# Mutating a minibinder against a Listeria DNA glycosylase

The target was a putative 3-methyladenine DNA glycosylase from Listeria.

Target sequence: MEAMITKEFFESKTTIELARDILGMRLVHQTNEGLLSGLIVETEAYLGATDMAAHSFQNLRTKRTEVMFSSPGTIYMYQMHRQVLLNFITMPKGIPEAILIRAIEPDEQAKQQMTQNRHGKTGYELTNGPGKLTQALGLSMQDYGKTLFDSNIWLEEAKLPHLIEATNRIGVPNKGIATHYPLRFTVKGSPYISGQRKNSIRTGIWK

Starting binder sequence: RVEEAFEVIDELLDNGKIDIEETIQLVNALATSLSLMGDAIDYEEIKLDMQDFMRQFQFSEEAIEALGKFWDERFS

Folding the sequences together gives this model.
């Protein structure tokens, strides 16, 4: 049995460290239909909004008393452009940082149920996107506010990536205070990385 | 432009349309919407995504309308 990731693991690390260190871990959802699970292969770190619009974000930090985010390891779900997105809260209450899970490599024994959840989709399209993986795992807005430590959703140590790639999206624009774009981390070579197939499929993805 | 989109959120807060917690929610939602679009940013679609997000989290109709107004003033 693989070791479950603890609250102490999340509390001891920065958001960037967590986004990198959870690559290769198994995301598990215990459902009435069985265990649905896969290995995380793509994450994106959100370091809060404090540097994106400096004046407003500075005011937020100085006026903060309570915020919506709870403790590290809390599941934060929301819908964007009809995609249900899975985020993990990474910082103490009052610091709005999180990790978006963008892609997983599905466990073989979960693929049949995931295909049903995905309405017949197979192959890499099963879970190679943030809305695809949540649908495949049977995650929904009802899972908002659960924690990874005391619910039917958790992380396990599983595999170690051979190589992790980090990319910055210095989005539009390339100037001024908008330089703190979310960091994206991927397991190099994985065919499940979202939006990208031509750099995939190499032996040695995992150690 | 990306800075102008975040300035809409600033203006909502400055005009008392949203509180501090709602501001943090909108900032994170905006960053996520931009990340999902990648290089082909459609600011009208982002506006609609943001307003739909605000409905999901039960922001007031006044705040949702104000976002649209402040957005349109900047993005024509």
């Amino acid at each position: 049995m693989e070791a479950m990731i603890t609250k102490e693991f999340f509390e001891s690390k920065t958001t960037i460290e967590l986004a990198r260190d959870i690559l290769g871990m198994r995301l598990v959802h215990q459902t009435n239909e069985g265990l649905l699970s896969g290995l995380i292969v793509e994450t994106e770190a959100y370091l809060g909004a404090t540097d994106m619009a400096a004046h407003s974000f500075q005011n937020l930090r100085t006026k903060r008393t309570e915020v919506m985010f709870s403790s590290p390891g809390t599941i934060y779900m929301y819908q964007m452009h009809r995609q249900v997105l899975l985020n993990f809260i990474t910082m103490p209450k009052g610091i709005p940082e999180a990790i978006l899970i963008r892609a997983i490599e599905p466990d073989e024994q979960a693929k049949q149920q995931m295909t049903q959840n995905r309405h017949g989709k197979t192959g890499y399209e099963l879970t190679n996107g943030p809305g695809k993986l949540t649908q495949a795992l049977g995650l929904s807005m009802q899972d908002y506010g659960k924690t990874l430590f005391d619910s039917n959703i958790w992380l396990e140590e599983a595999k170690l990536p051979h190589l992790i790639e980090a990319t910055n999206r210095i989005g539009v624009p390339n100037k001024g205070i908008a330089t703190h774009y979310p960091l994206r981390f991927t397991v190099k070579g994985s065919p499940y990385i979202s939006g990208q197939r031509k750099n995939s499929i190499r032996t040695g993805i995992w150690k | 432009r990306v800075e102008e989109a975040f300035e809409v959120i600033d203006e909502l807060l400055d005009n008392g349309k949203i509180d501090i917690e709602e501001t943090i929610q909108l900032v994170n939602a905006l960053a996520t919407s931009l990340s999902l679009m990648g290089d082909a940013i459609d600011y009208e679609e982002i506006k609609l995504d943001m307003q739909d997000f605000m409905r999901q989290f039960q922001f007031s109709e006044e705040a949702i309308e104000a976002l649209g107004k402040f957005w349109d003033e900047r993005f024509s």

All structures and outcomes described here were computed predictions, and none was measured in an experiment.

## F57R

The first variant put arginine in place of the binder's Phe57, in helix 3. The starting design had no reliable placement on the target, so the phenylalanine had no assignable partners. Binding after F57R was predicted to be weaker. The variant could not be placed either, leaving the decline unexplained, and the starting design remained the incumbent.

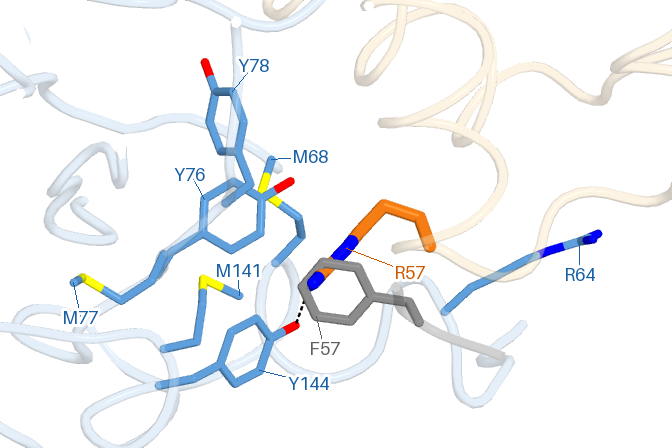
F57R near target Tyr76, Tyr78 and Tyr144, with the old side chain in gray, the new one in orange and target residues in blue. Only one of the repeated predictions is pictured each time, with dashes for its possible hydrogen bonds; the text goes by what most predictions agree on, which may be fewer bonds.

## E21V

Glu21, in binder helix 2 and likewise without defined partners, became valine. Predicted binding with E21V held about level. The valine lay against target Phe57, Leu60, Thr65 and Phe69, a largely nonpolar patch, but these plausible contacts brought no advantage, and the mutation was dropped.

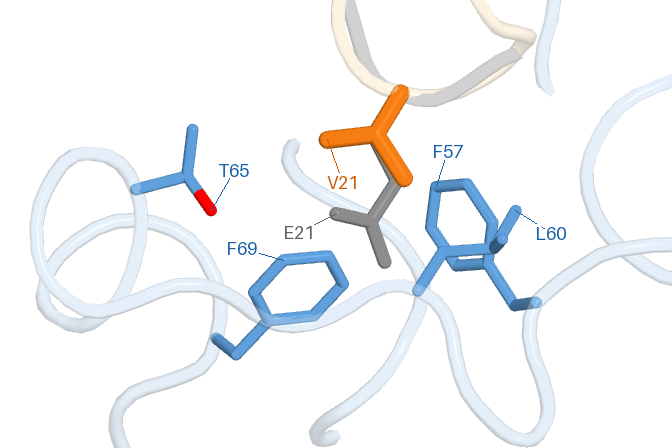
E21V with target Phe57, Leu60, Thr65 and Phe69, the old binder superimposed on the new pose.

## I20E

The neighbouring binder residue, Ile20, also lacking assignable contacts, was changed to glutamate. As far as binding the target went, I20E was predicted to be highly beneficial. The binder now took a defined position, with Glu20 against target Phe57 and Leu60. No salt bridge from the glutamate accounted for the gain. It may have stabilized the start of helix 2, where negative charge is generally favorable, or removing the isoleucine may have discouraged competing arrangements. This variant became the incumbent.

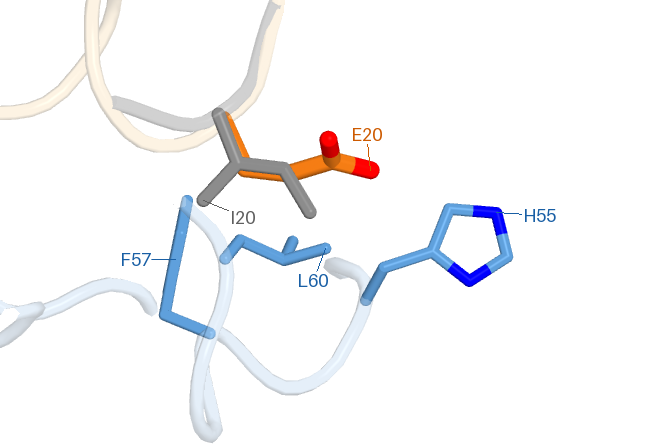
I20E with target His55, Phe57 and Leu60, the old binder superimposed on the new pose.

## Q56I

Gln56, in binder helix 3, formed a hydrogen bond to the backbone of target Gln79 and was replaced by isoleucine. Modelled binding after Q56I was much weaker, and the binder no longer docked convincingly. An isoleucine side chain cannot form hydrogen bonds, so the mutation probably removed a link that located helix 3. Gln56 was retained.

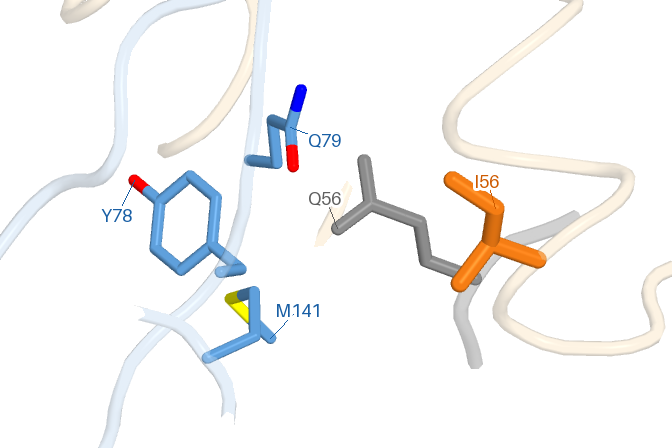
Q56I beside target Tyr78, Gln79 and Met141.

## D19L

Asp19, in the binder loop before helix 2, only grazed target Thr62. With its mutation to leucine, computed binding stayed much the same. Leu19 was just as peripheral, which probably explained the indifference. Among other changes, binder Phe6 gained contact with target Pro173, while binder Asn28 lost its hydrogen bonds to the target backbone. The incumbent stood.

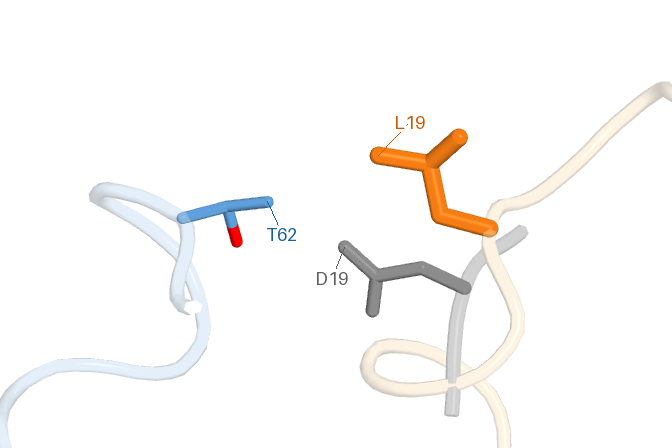
D19L beside target Thr62.

## N28W/S35Q

Two residues of binder helix 2 changed together. Asn28, hydrogen-bonded to the backbone of target Gly48 and Pro96, became tryptophan, and Ser35, hydrogen-bonded to target Glu44, Arg102 and Arg184, became glutamine. For predicted binding, the pair was severely detrimental, and no dependable complex emerged. Both replacements were larger and may have crowded closely fitted polar sites, although their effects could not be separated. Neither was kept.

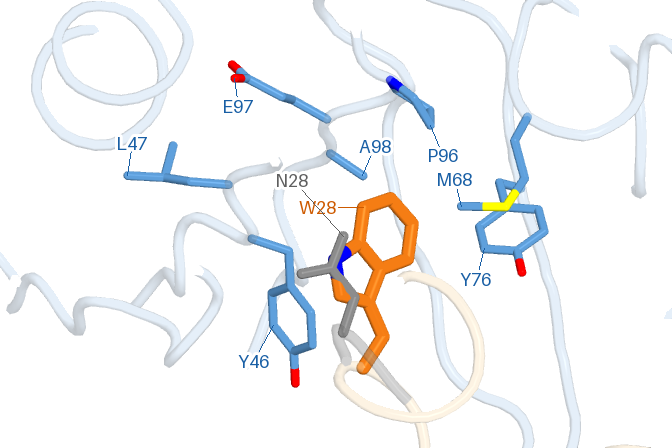
N28W among target Tyr46, Met68, Tyr76 and Pro96.

## T32Q

Thr32, in binder helix 2, rested against target Tyr46 and Met80 and hydrogen-bonded to Tyr78. Binding after its mutation to glutamine was predicted to be about the same. The longer side chain kept the links to target Tyr46 and Tyr78, exchanged Met80 for Leu100 and added a hydrogen bond to Asn87. The cost of ordering a flexible glutamine may have offset these gains. The incumbent kept its threonine.

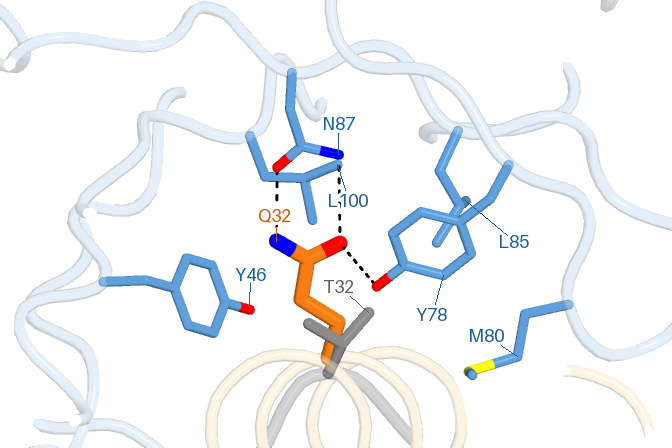
T32Q among target Tyr46, Tyr78, Met80, Asn87 and Leu100.

## L36F

Leu36, in binder helix 2, nestled against target Met80, His81 and Leu85 and was mutated to phenylalanine. Predicted binding with L36F worsened sharply, and the binder's position became uncertain. Since both residues are hydrophobic, shape was the likely cause: a broad, rigid ring may not fit where a branched aliphatic chain does. Leu36 stayed.

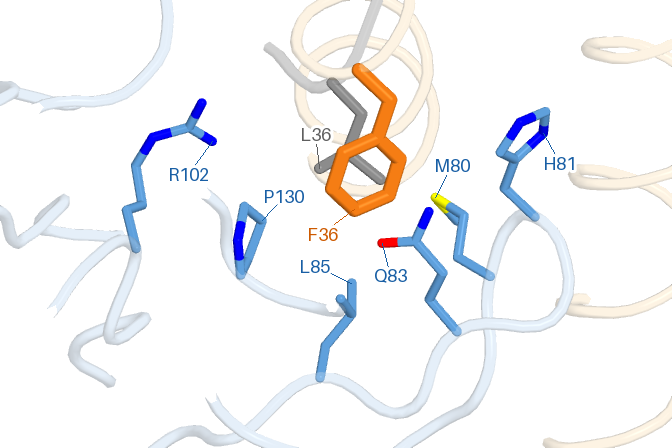
L36F among target Met80, His81, Gln83, Leu85 and Pro130.

## D10K/N28M

Asp10, in binder helix 1, brushed target Ile177 and became lysine, while binder Asn28, bonded to the backbone of target Gly48 and Pro96, became methionine. As far as modelled binding went, D10K/N28M was very harmful. The variant had no trustworthy placement and was discarded.

Both variants that enlarged residue 28 had now fared badly, suggesting limited room there. Lost hydrogen bonds alone seemed an insufficient reason, because D19L had shed them without penalty. The charge reversal at position 10, however, could also have been responsible.

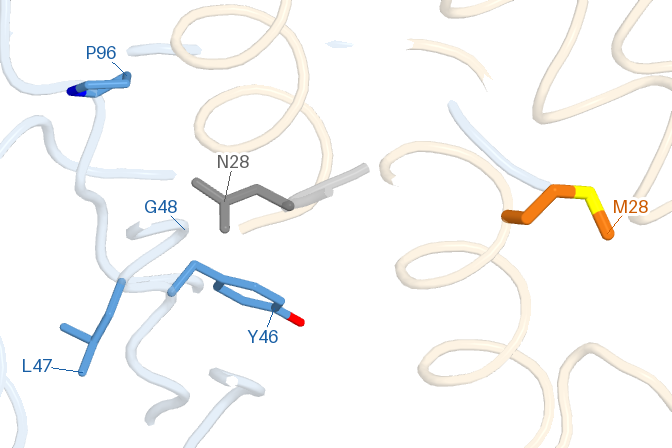
N28M with target Tyr46, Leu47, Gly48 and Pro96, the variant superimposed on the earlier design's pose.

## Q25M

Gln25, in binder helix 2, made only glancing contact with target Tyr76 and was replaced by methionine. Binding after Q25M was predicted to be stronger. Met25 settled against target Thr65 and Met68, and binder Glu21 also packed against Thr65. A flexible nonpolar chain probably suited the surface around Met68 better than an amide had, even though binder Asn28 again lost its bonds to the target backbone. The incumbent became I20E/Q25M.

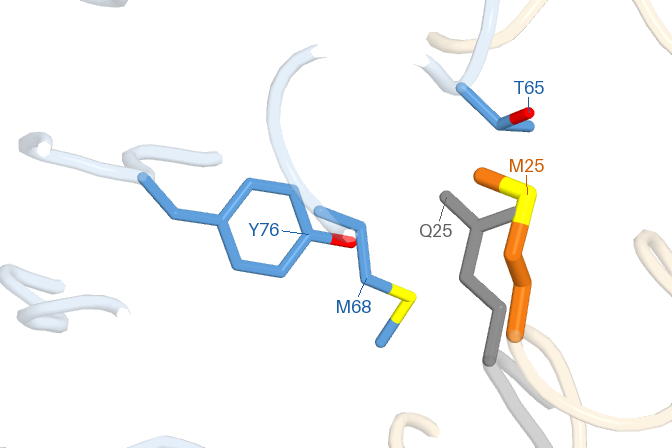
Q25M with target Thr65, Met68 and Tyr76.

## T32Q on the I20E/Q25M background

Binder Thr32, still touching target Tyr46 and Met80 and hydrogen-bonded to Tyr78, was again changed to glutamine. Computed binding with T32Q improved, and the mutation joined the incumbent. Gln32 lay against target Tyr46, Tyr78 and Leu100 and hydrogen-bonded to Tyr78 and Asn87, while binder Met25 gained contact with target Glu66 and Phe69.

Only Q25M distinguished this background from the one in which T32Q had been neutral. The methionine may have seated helix 2 so that the glutamine's reach became useful.

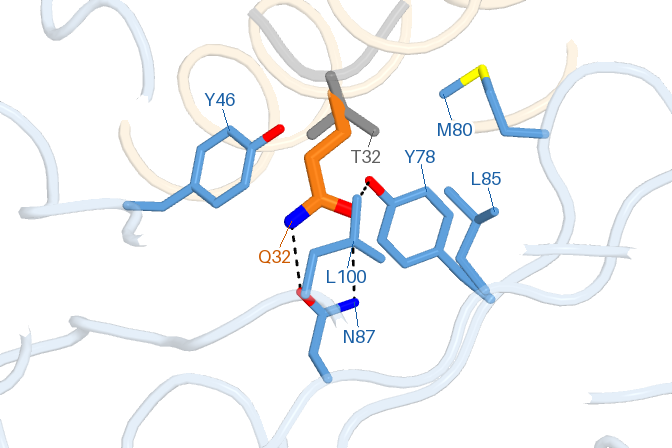
T32Q in the Met25 binder, among target Tyr46, Tyr78, Met80, Asn87 and Leu100.

## F57E

The binder's Phe57, in helix 3, now sat against target Tyr76, Tyr78 and Tyr144, and was mutated to glutamate. For binding the target, F57E was predicted to be strongly detrimental. The binder shifted, Glu57 made only a backbone hydrogen bond to target Arg64, and binder Gln56 lost its bond to target Gln79. The tyrosine cluster apparently favored a nonpolar ring over a charge, consistent with the earlier arginine result. The incumbent was unchanged.

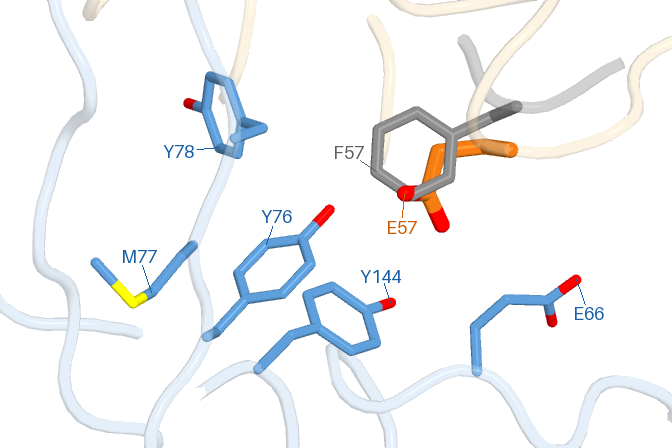
F57E with target Glu66, Tyr76, Tyr78 and Tyr144.

## F57W

The same binder phenylalanine, in its cluster of target tyrosines, next became tryptophan. Expected binding after F57W was far weaker. Trp57 touched target Met68, Tyr76 and Tyr144 and made a backbone hydrogen bond to Arg64, but it missed Tyr78. The binder also moved, and its Glu21 no longer packed against target Thr62 and Phe69. Together, the substitutions at this position suggested that the site required phenylalanine's size as well as its nonpolar character. Binder Phe57 was kept.

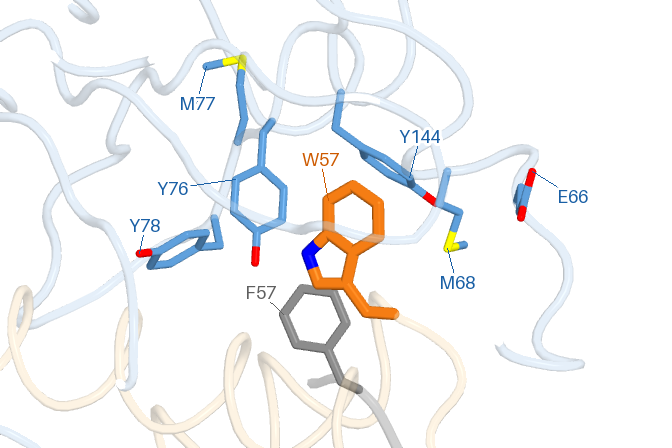
F57W with target Met68, Tyr76, Tyr78 and Tyr144.

## D49G/Q58G

Glycine replaced two binder residues. Asp49, in helix 3, contacted target Met80 and His81 and hydrogen-bonded to the histidine, whereas Gln58, in the following loop, had no persistent partner on the target. Predicted binding with D49G/Q58G improved, and both mutations entered the incumbent.

The contacts did not explain this, since Gly49 merely skimmed target Met80 and His81 and Gly58 remained unengaged. Removing a partly buried charge or easing the turn after helix 3 might have helped, but neither mutation was examined alone.

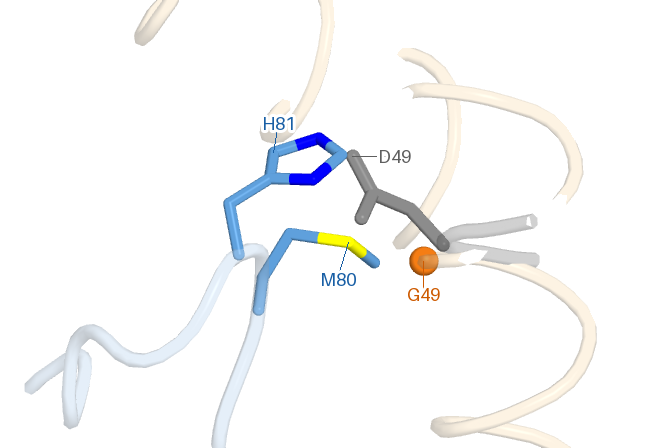
D49G beside target Met80 and His81.

## D10Q

Asp10 of binder helix 1, by now without lasting target contact, became glutamine. As far as computed binding went, D10Q was essentially neutral. Binder Gln10 and Ile9 gained contact with target Ile177, while binder Leu13 parted from target Phe57 and binder Glu21 from target Thr62. Gains and losses may have cancelled, and the mutation was not adopted.

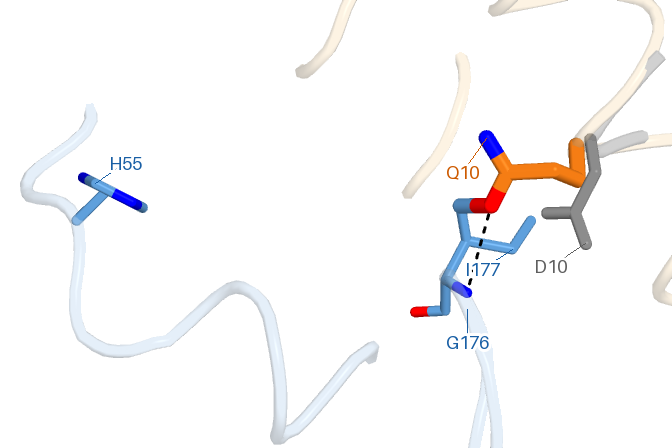
D10Q with target His55, Gly176 and Ile177.

## I20E/Q25M/T32Q/D49G/Q58G

The best design carried I20E/Q25M/T32Q/D49G/Q58G. It was predicted to bind far better than the starting design, through a confidently modelled interface.

Final binder sequence: RVEEAFEVIDELLDNGKIDEEETIMLVNALAQSLSLMGDAIDYEEIKLGMQDFMRQFGFSEEAIEALGKFWDERFS

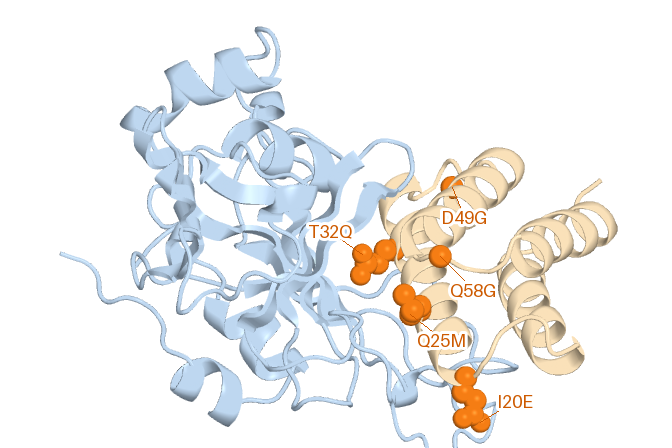
The whole final complex, with the target in pale blue, the binder in pale orange and side chains that differ from the start as orange spheres.

## What the target favored in a binder

The predictions favored an interface centred on binder helix 2. At its start, glutamate was much preferred to isoleucine at position 20, and the binder's acidic Asp19, Glu21 and Glu22 formed salt bridges with target Arg64, although replacing Asp19 or Glu21 had been neutral in earlier designs. Further along, the models favored methionine at 25 against target Met68 and Phe69 and, once that was present, glutamine at 32 reaching target Tyr78 and Asn87. A small serine at 35 hydrogen-bonded to target Glu44, Arg102 and Arg184, and leucine at 36 fitted against target Met80 and Leu85.

In binder helix 3, the predictions called for glutamine at 56, bonded to the backbone of target Gln79, and phenylalanine at 57, against target Tyr76, Tyr78 and Tyr144. The glycines at 49 and 58 were supported only as a pair. Binder helix 1 contributed Phe6 against target Val172, Pro173 and Ile177.

The models disfavored a ring at binder position 36, isoleucine in place of the amide at 56, and either a charge or a larger ring at 57. Larger residues at 28 and 35 and lysine at 10 were also suspect, though these were seen only in combinations. Throughout, side-chain fit appeared to matter more to predicted binding than added bulk.